Q: A loop aspartate on the target, the sulfur relay protein TusB/DsrH from Pseudoteredinibacter isoporae, meets both the framework and the CDRs of a nanobody.

The target sequence: MSSLHILNTANSEPWQSCQTLCQAGDAIVFYADGVALTLQEERLRDLIDKGVKCYALQDDCLARGLSPKPDLLELIDYDIWVSLSTQYKNSPNWS

The starting nanobody: DVQLVESGGGLVQPGGSLRLSCAASESISSFPGMAWYRQGPGEQRELVAVIFSSGNTYYADSVKGRFTISRDNAKNMVYLLMSNLRPEDTAVYYCNRSRRGPWGQGTQVTVSS

Structure prediction before any mutation:
């Protein structure tokens, strides 16, 4: 039913497509270069209003000097990502 | 269209405690997270604490170890337990979900001897 969307690039087309197709109850994980998208605070707030949960890999944010706002998303590690993936029907990649 | 009403503020001596409450007009269990913010005199609104739907929390460094955020999904309430209060905690406190307006009137906390 609900999907865990995976974004590993900051390219606008995959990001726009992901935002359009996300539904209430879905989640997004940003990792690798995709963590740069966490700077788009208005888009994250729009997703929150839609009922979408946002997560970002902490190590990838640290490696790029990024400090995402904690009221917009939850920072996670790989163990938590594995746990999240078991809670969703599928995990489409957007690249 | 979620309405959030803050309460529980007041005048308290340094070292004292207060519990702030935030009443929501609809179910908060569907929100990714709820947060408390504060705005001191002449300052910008700053994030104080977050409680995520997972139950995990975040605290600003200035309040870590002194404040505790919690939620009661059955009552649609979010709380901020403030302990060991200091004069610099003096502010209007607001609850919100990710800084989306409109903001409520907030609840004033004044820490003064």
């Amino acid at each position: 039913m609900s999907s865990l969307h995976i974004l590993n690039t900051a390219n606008s087309e995959p990001w726009q497509s992901c935002q359009t197709l996300c539904q209430a109850g879905d989640a997004i994980v940003f990792y690798a270069d995709g963590v740069a998208l966490t700077l788009q605070e208005e888009r994250l707030r729009d997703l929150i209003d839609k009922g979408v949960k946002c997560y970002a890999l902490q190590d990838d944010c640290l490696a790029r000097g990024l400090s995402p706002k904690p009221d917009l998303l939850e920072l996670i590690d790989y163990d938590i990502w594995v746990s999240l993936s078991t809670q969703y029907k599928n995990s489409p990649n957007w690249s | 269209d979620v309405q959030l009403v803050e309460s529980g503020g007041g005048l308290v001596q340094p070292g004292g405690s207060l519990r702030l409450s935030c009443a929501a007009s609809e179910s908060i269990s569907s929100f990714p997270g709820m947060a408390w913010y504060r705005q001191g005199p002449g300052e910008q609104r700053e994030l104080v604490a977050v409680i995520f739907s997972s139950g995990n929390t975040y605290y600003a460094d200035s309040v870590k170890g002194r404040f505790t955020i919690s939620r009661d999904n059955a009552k649609n309430m979010v709380y901020l337990l403030m302990s060991n209060l200091r004069p610099e905690d003096t502010a209007v406190y607001y609850c919100n979900r990710s800084r989306r307006g409109p903001w409520g009137q907030g609840t004033q906390v004044t820490v003064s001897s």

How do they fit together?

A: All structures and binding effects here are computed, not measured. Numbering runs sequentially along each chain, without an antibody scheme. That aspartate is the target's Asp71, touched by nanobody Tyr37, Leu47, Val50 and Arg99. CDR2 reaches the target's strand residues Lys53 and Glu74, while CDR3 faces a helix bearing Glu42, Arg45, Asp46, Ile48 and Asp49.

Q: What do p.Gly33Asn in CDR1 and p.Ser98Asn in CDR3 do to this baseline?

A: They are predicted to improve binding, and become the baseline. Gly33 has no lasting contact, whereas Asn33 hydrogen-bonds to the target's Asp71 backbone. Ser98 rests against target Ile48; Asn98 lies against Arg45, bonds to it through the backbone and hydrogen-bonds to Asp49. Either amide could be responsible.

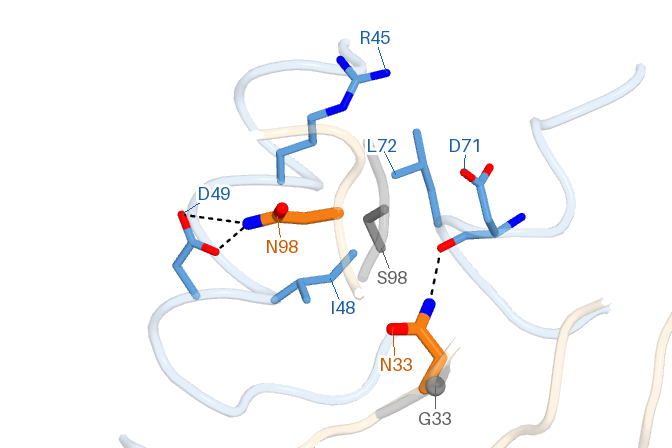
The swaps p.Gly33Asn and p.Ser98Asn, old side chains gray and new ones orange, with target Arg45, Ile48, Asp49 and Asp71 in blue. In every panel, a dashed line is a polar contact in that particular model; the text follows the consensus of the predictions, so the two can differ.

Q: What about p.Val50Ile, p.Ser53Ala and p.Ser54Tyr, all in CDR2?

A: This trial ranks far worse. In the baseline, Val50 sits against target Asp71, Ser53 grazes Lys53 and Ser54 hydrogen-bonds to Glu74. The variant has no reliable pose, so crowding or lost polar contacts are only guesses.

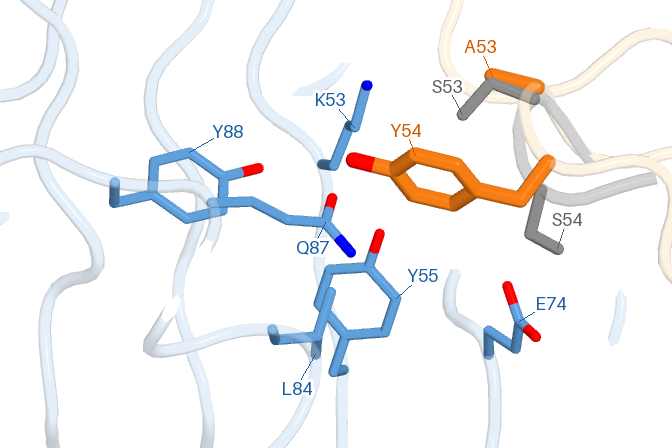
The swaps p.Ser53Ala and p.Ser54Tyr laid onto the earlier pose, near target Lys53, Tyr55 and Glu74.

Q: How do p.Val50Lys and p.Tyr58Phe in CDR2 fare with p.Arg100Gly in CDR3?

A: They underperform badly in silico, leaving the pose uncertain. Baseline Val50 and Tyr58 cover the target's Asp71 and Pro70, and Arg100 forms salt bridges with Glu42, Asp46 and Asp49. Glycine cannot supply that charge, and lysine may fit poorly at 50.

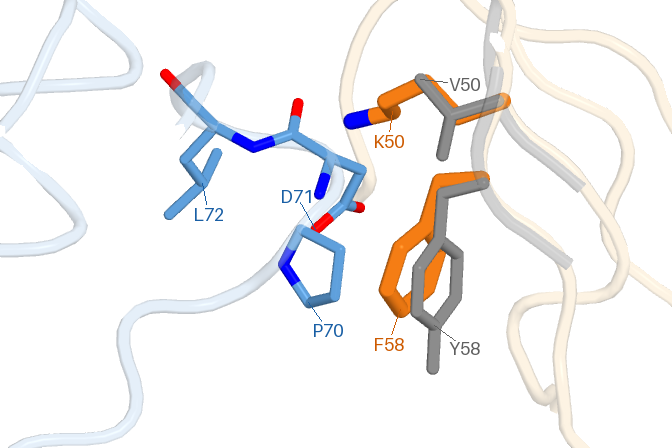
The swaps p.Val50Lys and p.Tyr58Phe laid onto the earlier pose, beside target Pro70, Asp71 and Leu72.

Q: And p.Arg100Asn alone?

A: It is predicted to impair binding. The arginine's salt bridges disappear, as does its hydrogen bond to the target's Glu42 backbone, and asparagine merely brushes Arg45 and Asp49. This acidic cluster apparently suits a long, positive side chain.

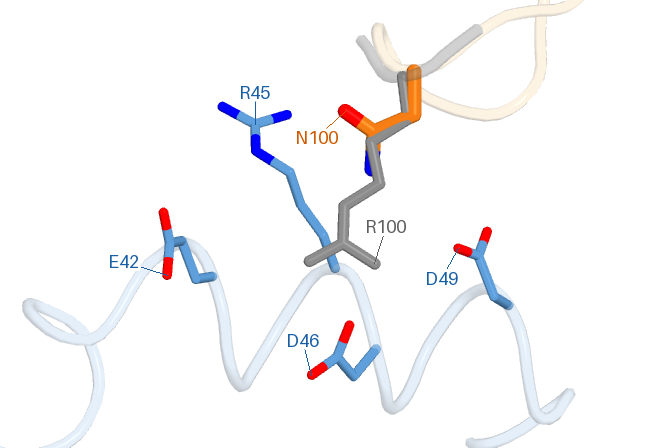
The swap p.Arg100Asn, with target Glu42, Arg45, Asp46 and Asp49.

Q: What happens with p.Asn56Arg in CDR2?

A: It outperforms the baseline in silico and replaces it. Asn56 hydrogen-bonds to target Glu74; arginine forms a salt bridge there and also lies against Ile80, so both charge and reach probably help. Nanobody Ser54 loses its bond to Glu74, while Ser53 gains one to target Lys53.

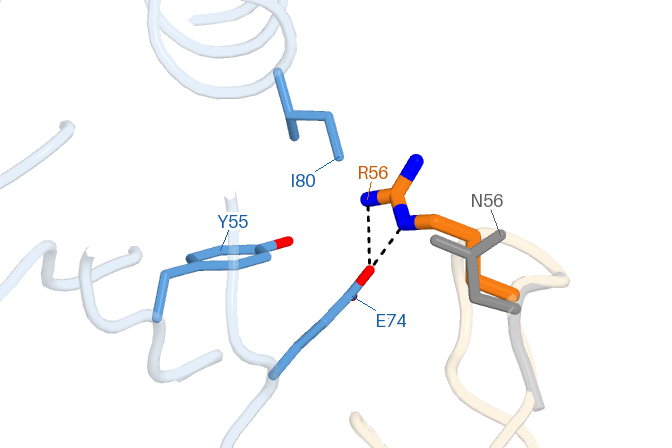
The swap p.Asn56Arg, with target Tyr55, Glu74 and Ile80.

Q: How does p.Ala35Tyr in CDR1 compare?

A: It ranks far worse. Ala35 has no persistent target contact, and the tyrosine variant cannot be placed reliably. Contacts don't explain this, though a large ring might crowd neighboring interface residues.

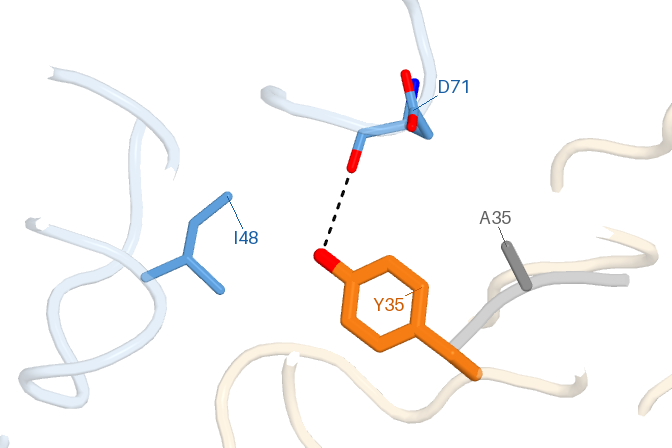
The swap p.Ala35Tyr, near target Ile48 and Asp71.

Q: What comes of p.Val50Thr with p.Phe52Arg in CDR2?

A: The pair is predicted to impair binding severely, and no dependable pose emerges. Baseline Val50 touches target Asp71, and Phe52 lies over Leu73 and Glu74. Both swaps replace hydrophobic surface with polar groups, which may undermine that fit.

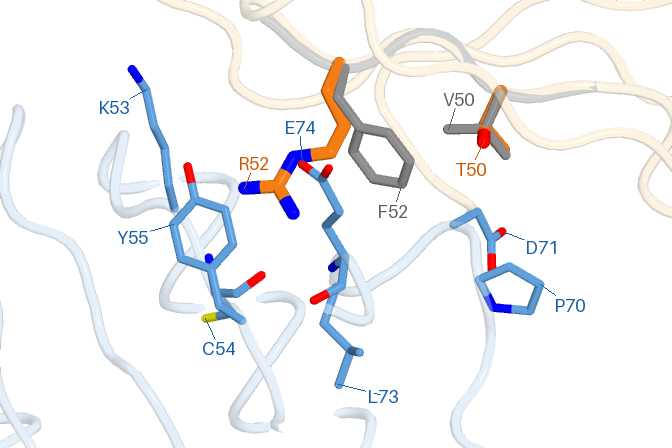
The swaps p.Val50Thr and p.Phe52Arg laid onto the earlier pose, with target Pro70, Asp71, Leu73 and Glu74.

Q: What about p.Phe52Tyr in CDR2 with p.Arg99Asp in CDR3?

A: This trial ranks better, and both swaps are kept. Tyr52 retains the ring's contacts and adds hydrogen bonds to the target backbone at Pro70 and Leu73. Asp99 gives up a salt bridge with target Asp71 and now sits near that like charge, but arginine's unfavorable closeness to Arg45 is gone. The hydroxyl, that relief or both may account for the gain.

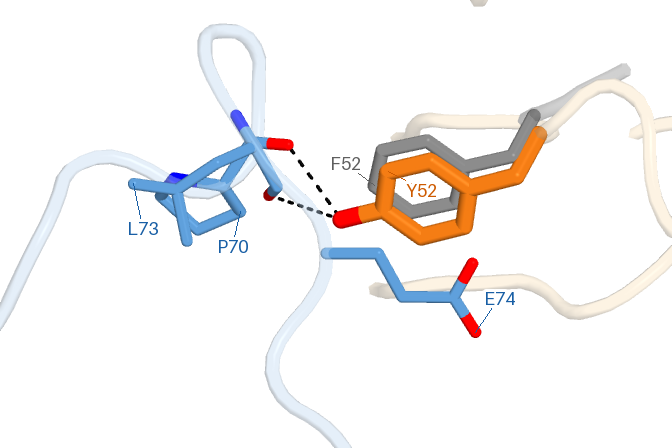
The swap p.Phe52Tyr, with target Pro70, Leu73 and Glu74.

Q: And p.Asn33Gly in CDR1 with p.Asn98Leu in CDR3?

A: In silico, they underperform by a wide margin. Gly33 loses the bond to the target's Asp71 backbone. Leu98 touches Asp71 instead of Arg45, Ile48 and Asp49, and nanobody Arg97 loses its salt bridge with Asp49. A weakened hold on the helix is a plausible cause.

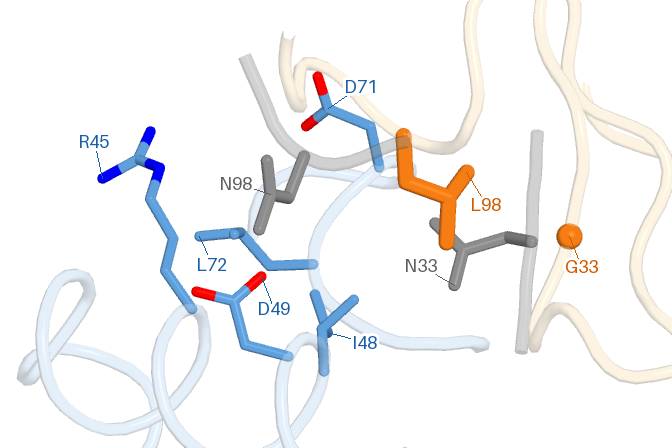
The swaps p.Asn33Gly and p.Asn98Leu, with target Arg45, Ile48, Asp49 and Asp71.

Q: What follows from p.Pro32Gly, p.Tyr58Phe and p.Asn98Arg, spanning the CDRs?

A: Together they are predicted to improve binding, and form the new baseline. Arg98 keeps asparagine's contacts with target Arg45 and Ile48 and turns the Asp49 hydrogen bond into a salt bridge. Nanobody Asp99 now pairs with Arg45. Phe58 covers target Pro70 as tyrosine does, while Gly32 gives up proline's contacts from Ile48 to Lys53, only skimming the latter. Nanobody Asn33 and Tyr52 lose their bonds to target Asp71 and Leu73, respectively. Better charge pairing may outweigh these losses, but no swap is isolated.

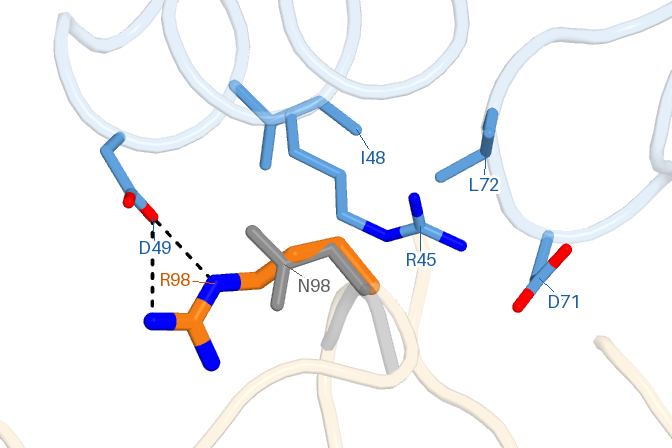
The swap p.Asn98Arg, with target Arg45, Ile48, Asp49 and Asp71.

Q: How do p.Gly32Leu in CDR1 and p.Val50Trp in CDR2 do?

A: They rank far worse. The pose shifts, and Leu32 reaches target Lys53, Tyr55 and Leu73, but Trp50 keeps none of valine's hold on Pro70 and Asp71. Framework Tyr37 and Leu47 lose contacts with that loop too. New hydrogen bonds along the target's strands apparently cannot compensate.

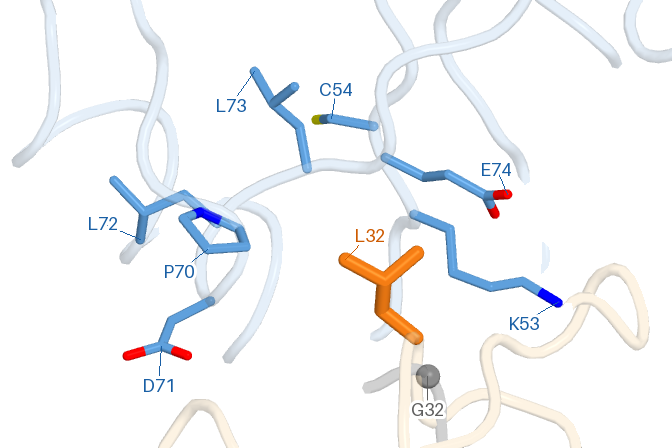
The swap p.Gly32Leu, with target Lys53, Asp71, Leu73 and Glu74.

Q: What does p.Phe31Trp in CDR1 do?

A: It ranks about the same, so the baseline stays. Phe31 has no regular target contact, and tryptophan only grazes target Lys53, suggesting a peripheral position. Nanobody Asn33 and Tyr52 regain their bonds to the target backbone without evident benefit.

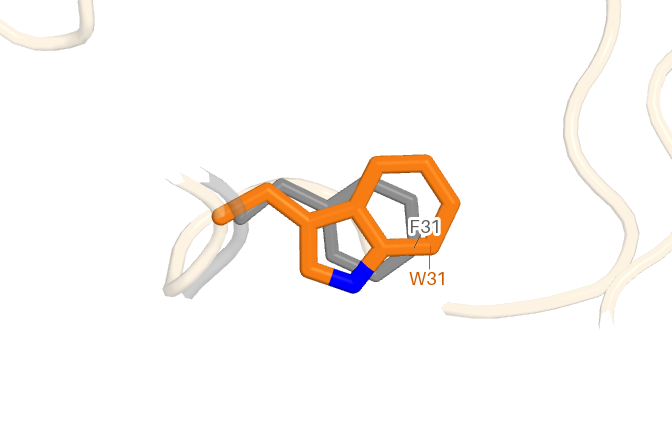
The swap p.Phe31Trp, with no target residue close enough to be drawn.

Q: And p.Val50Pro with p.Ser54Gly in CDR2?

A: Binding is predicted to be greatly impaired. The nanobody adopts a different pose, with Pro50 scarcely reaching target Pro70 and no longer touching Asp71. Gly54 loses serine's faint contact with Glu74. Proline may distort the strand, or glycine may loosen the loop.

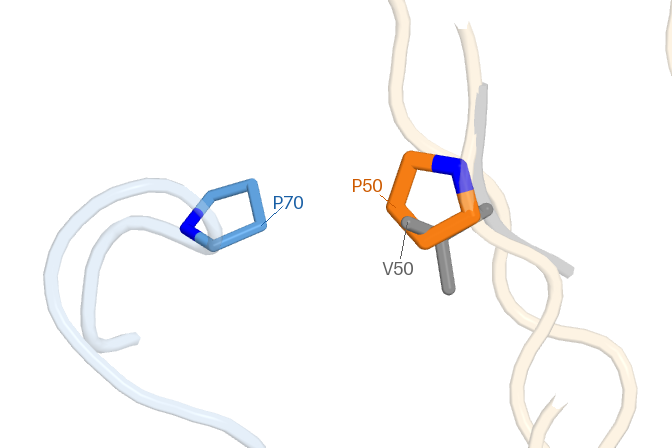
The swap p.Val50Pro, with the old binder laid onto the new pose beside target Pro70.

Q: What about p.Val50Leu, p.Tyr52Leu and p.Arg56Glu, again in CDR2?

A: This combination falls far behind the baseline in silico and has no trustworthy pose. It alters the valine against target Pro70 and Asp71, removes the hydroxyl bonded to Pro70's backbone, and replaces Glu74's salt-bridge partner with a like charge. Any of these could contribute.

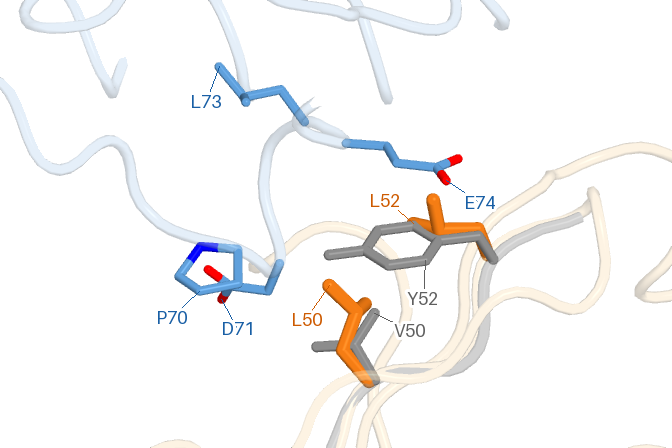
The swaps p.Val50Leu and p.Tyr52Leu laid onto the earlier pose, with target Pro70, Asp71, Leu73 and Glu74.

Q: How do p.Tyr52Phe in CDR2 and p.Asp99Arg in CDR3 compare?

A: They rank far worse. Phe52 still touches target Glu74 but cannot hydrogen-bond to Pro70. Arg99 regains the salt bridge with target Asp71, yet trades aspartate's pairing with Arg45 for like-charge proximity to Arg45 and Lys69. This reversal supports Tyr52 and Asp99 as a pair, without separating their roles.

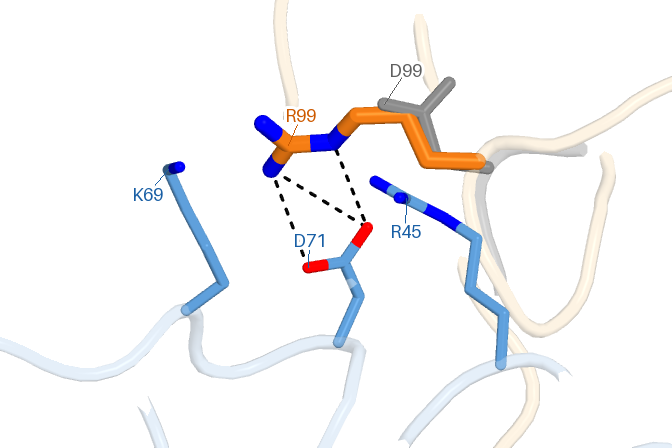
The swap p.Asp99Arg, with target Arg45, Lys69 and Asp71.

Q: What happens with p.Arg56Tyr in CDR2 plus p.Arg97Lys and p.Arg100Glu in CDR3?

A: They are predicted to impair binding sharply, with no credible pose. Baseline Arg97 touches the target only lightly, but Arg56 pairs with Glu74 and Arg100 with the acidic helix. Tyrosine cannot form a salt bridge, and glutamate at 100 would probably be repelled.

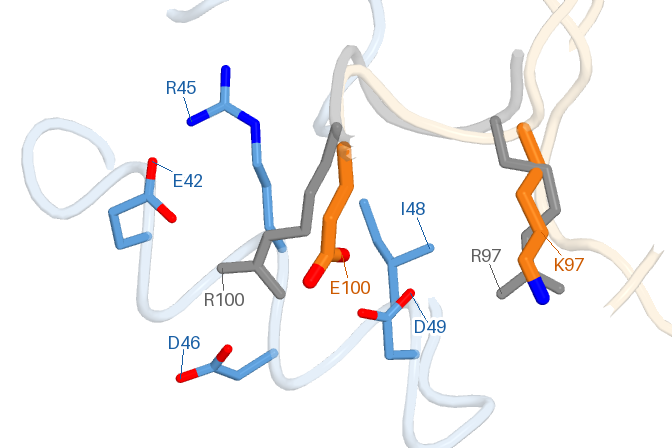
The swaps p.Arg97Lys and p.Arg100Glu laid onto the earlier pose, with target Glu42, Arg45, Asp46 and Asp49.

Q: Which design is best overall?

A: The one carrying p.Pro32Gly, p.Gly33Asn, p.Phe52Tyr, p.Asn56Arg, p.Tyr58Phe, p.Ser98Arg and p.Arg99Asp. It ranks far better than the start, with a confidently predicted interface.

Its sequence: DVQLVESGGGLVQPGGSLRLSCAASESISSFGNMAWYRQGPGEQRELVAVIYSSGRTFYADSVKGRFTISRDNAKNMVYLLMSNLRPEDTAVYYCNRRDRGPWGQGTQVTVSS

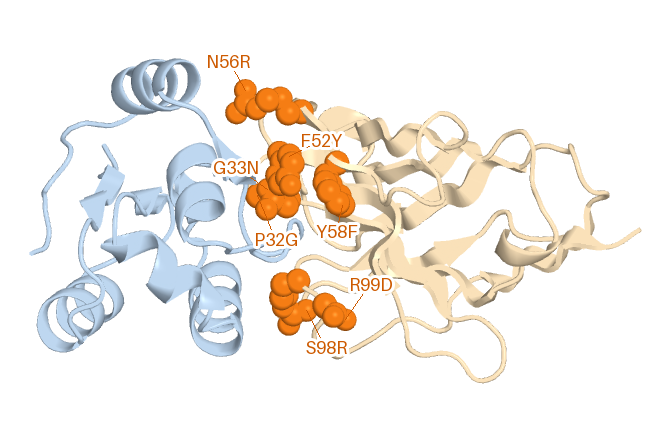
The final complex, target pale blue and nanobody pale orange, with side chains that differ from the start as orange spheres.

Q: What does this target want from a binder?

A: The predictions favor matched charges around a closely fitted loop. Single swaps support nanobody Arg100 against target Glu42, Asp46 and Asp49, and Arg56 against Glu74 and Ile80. Combined swaps favor Arg98 facing Asp49, Asp99 facing Arg45, and Tyr52 offering a ring to Glu74 and a hydroxyl to the Pro70 backbone.

Nanobody Tyr37, Leu47, Val50 and an aromatic ring at 58 cradle the target's Pro70–Asp71 loop, while Ser53 bonds to Lys53. Every variant replacing Val50 ranks far worse, though each carries other swaps too. The predictions also argue against bulk at nanobody position 35, losing the positive charge at 56 or 100, and restoring arginine at 99 together with phenylalanine at 52.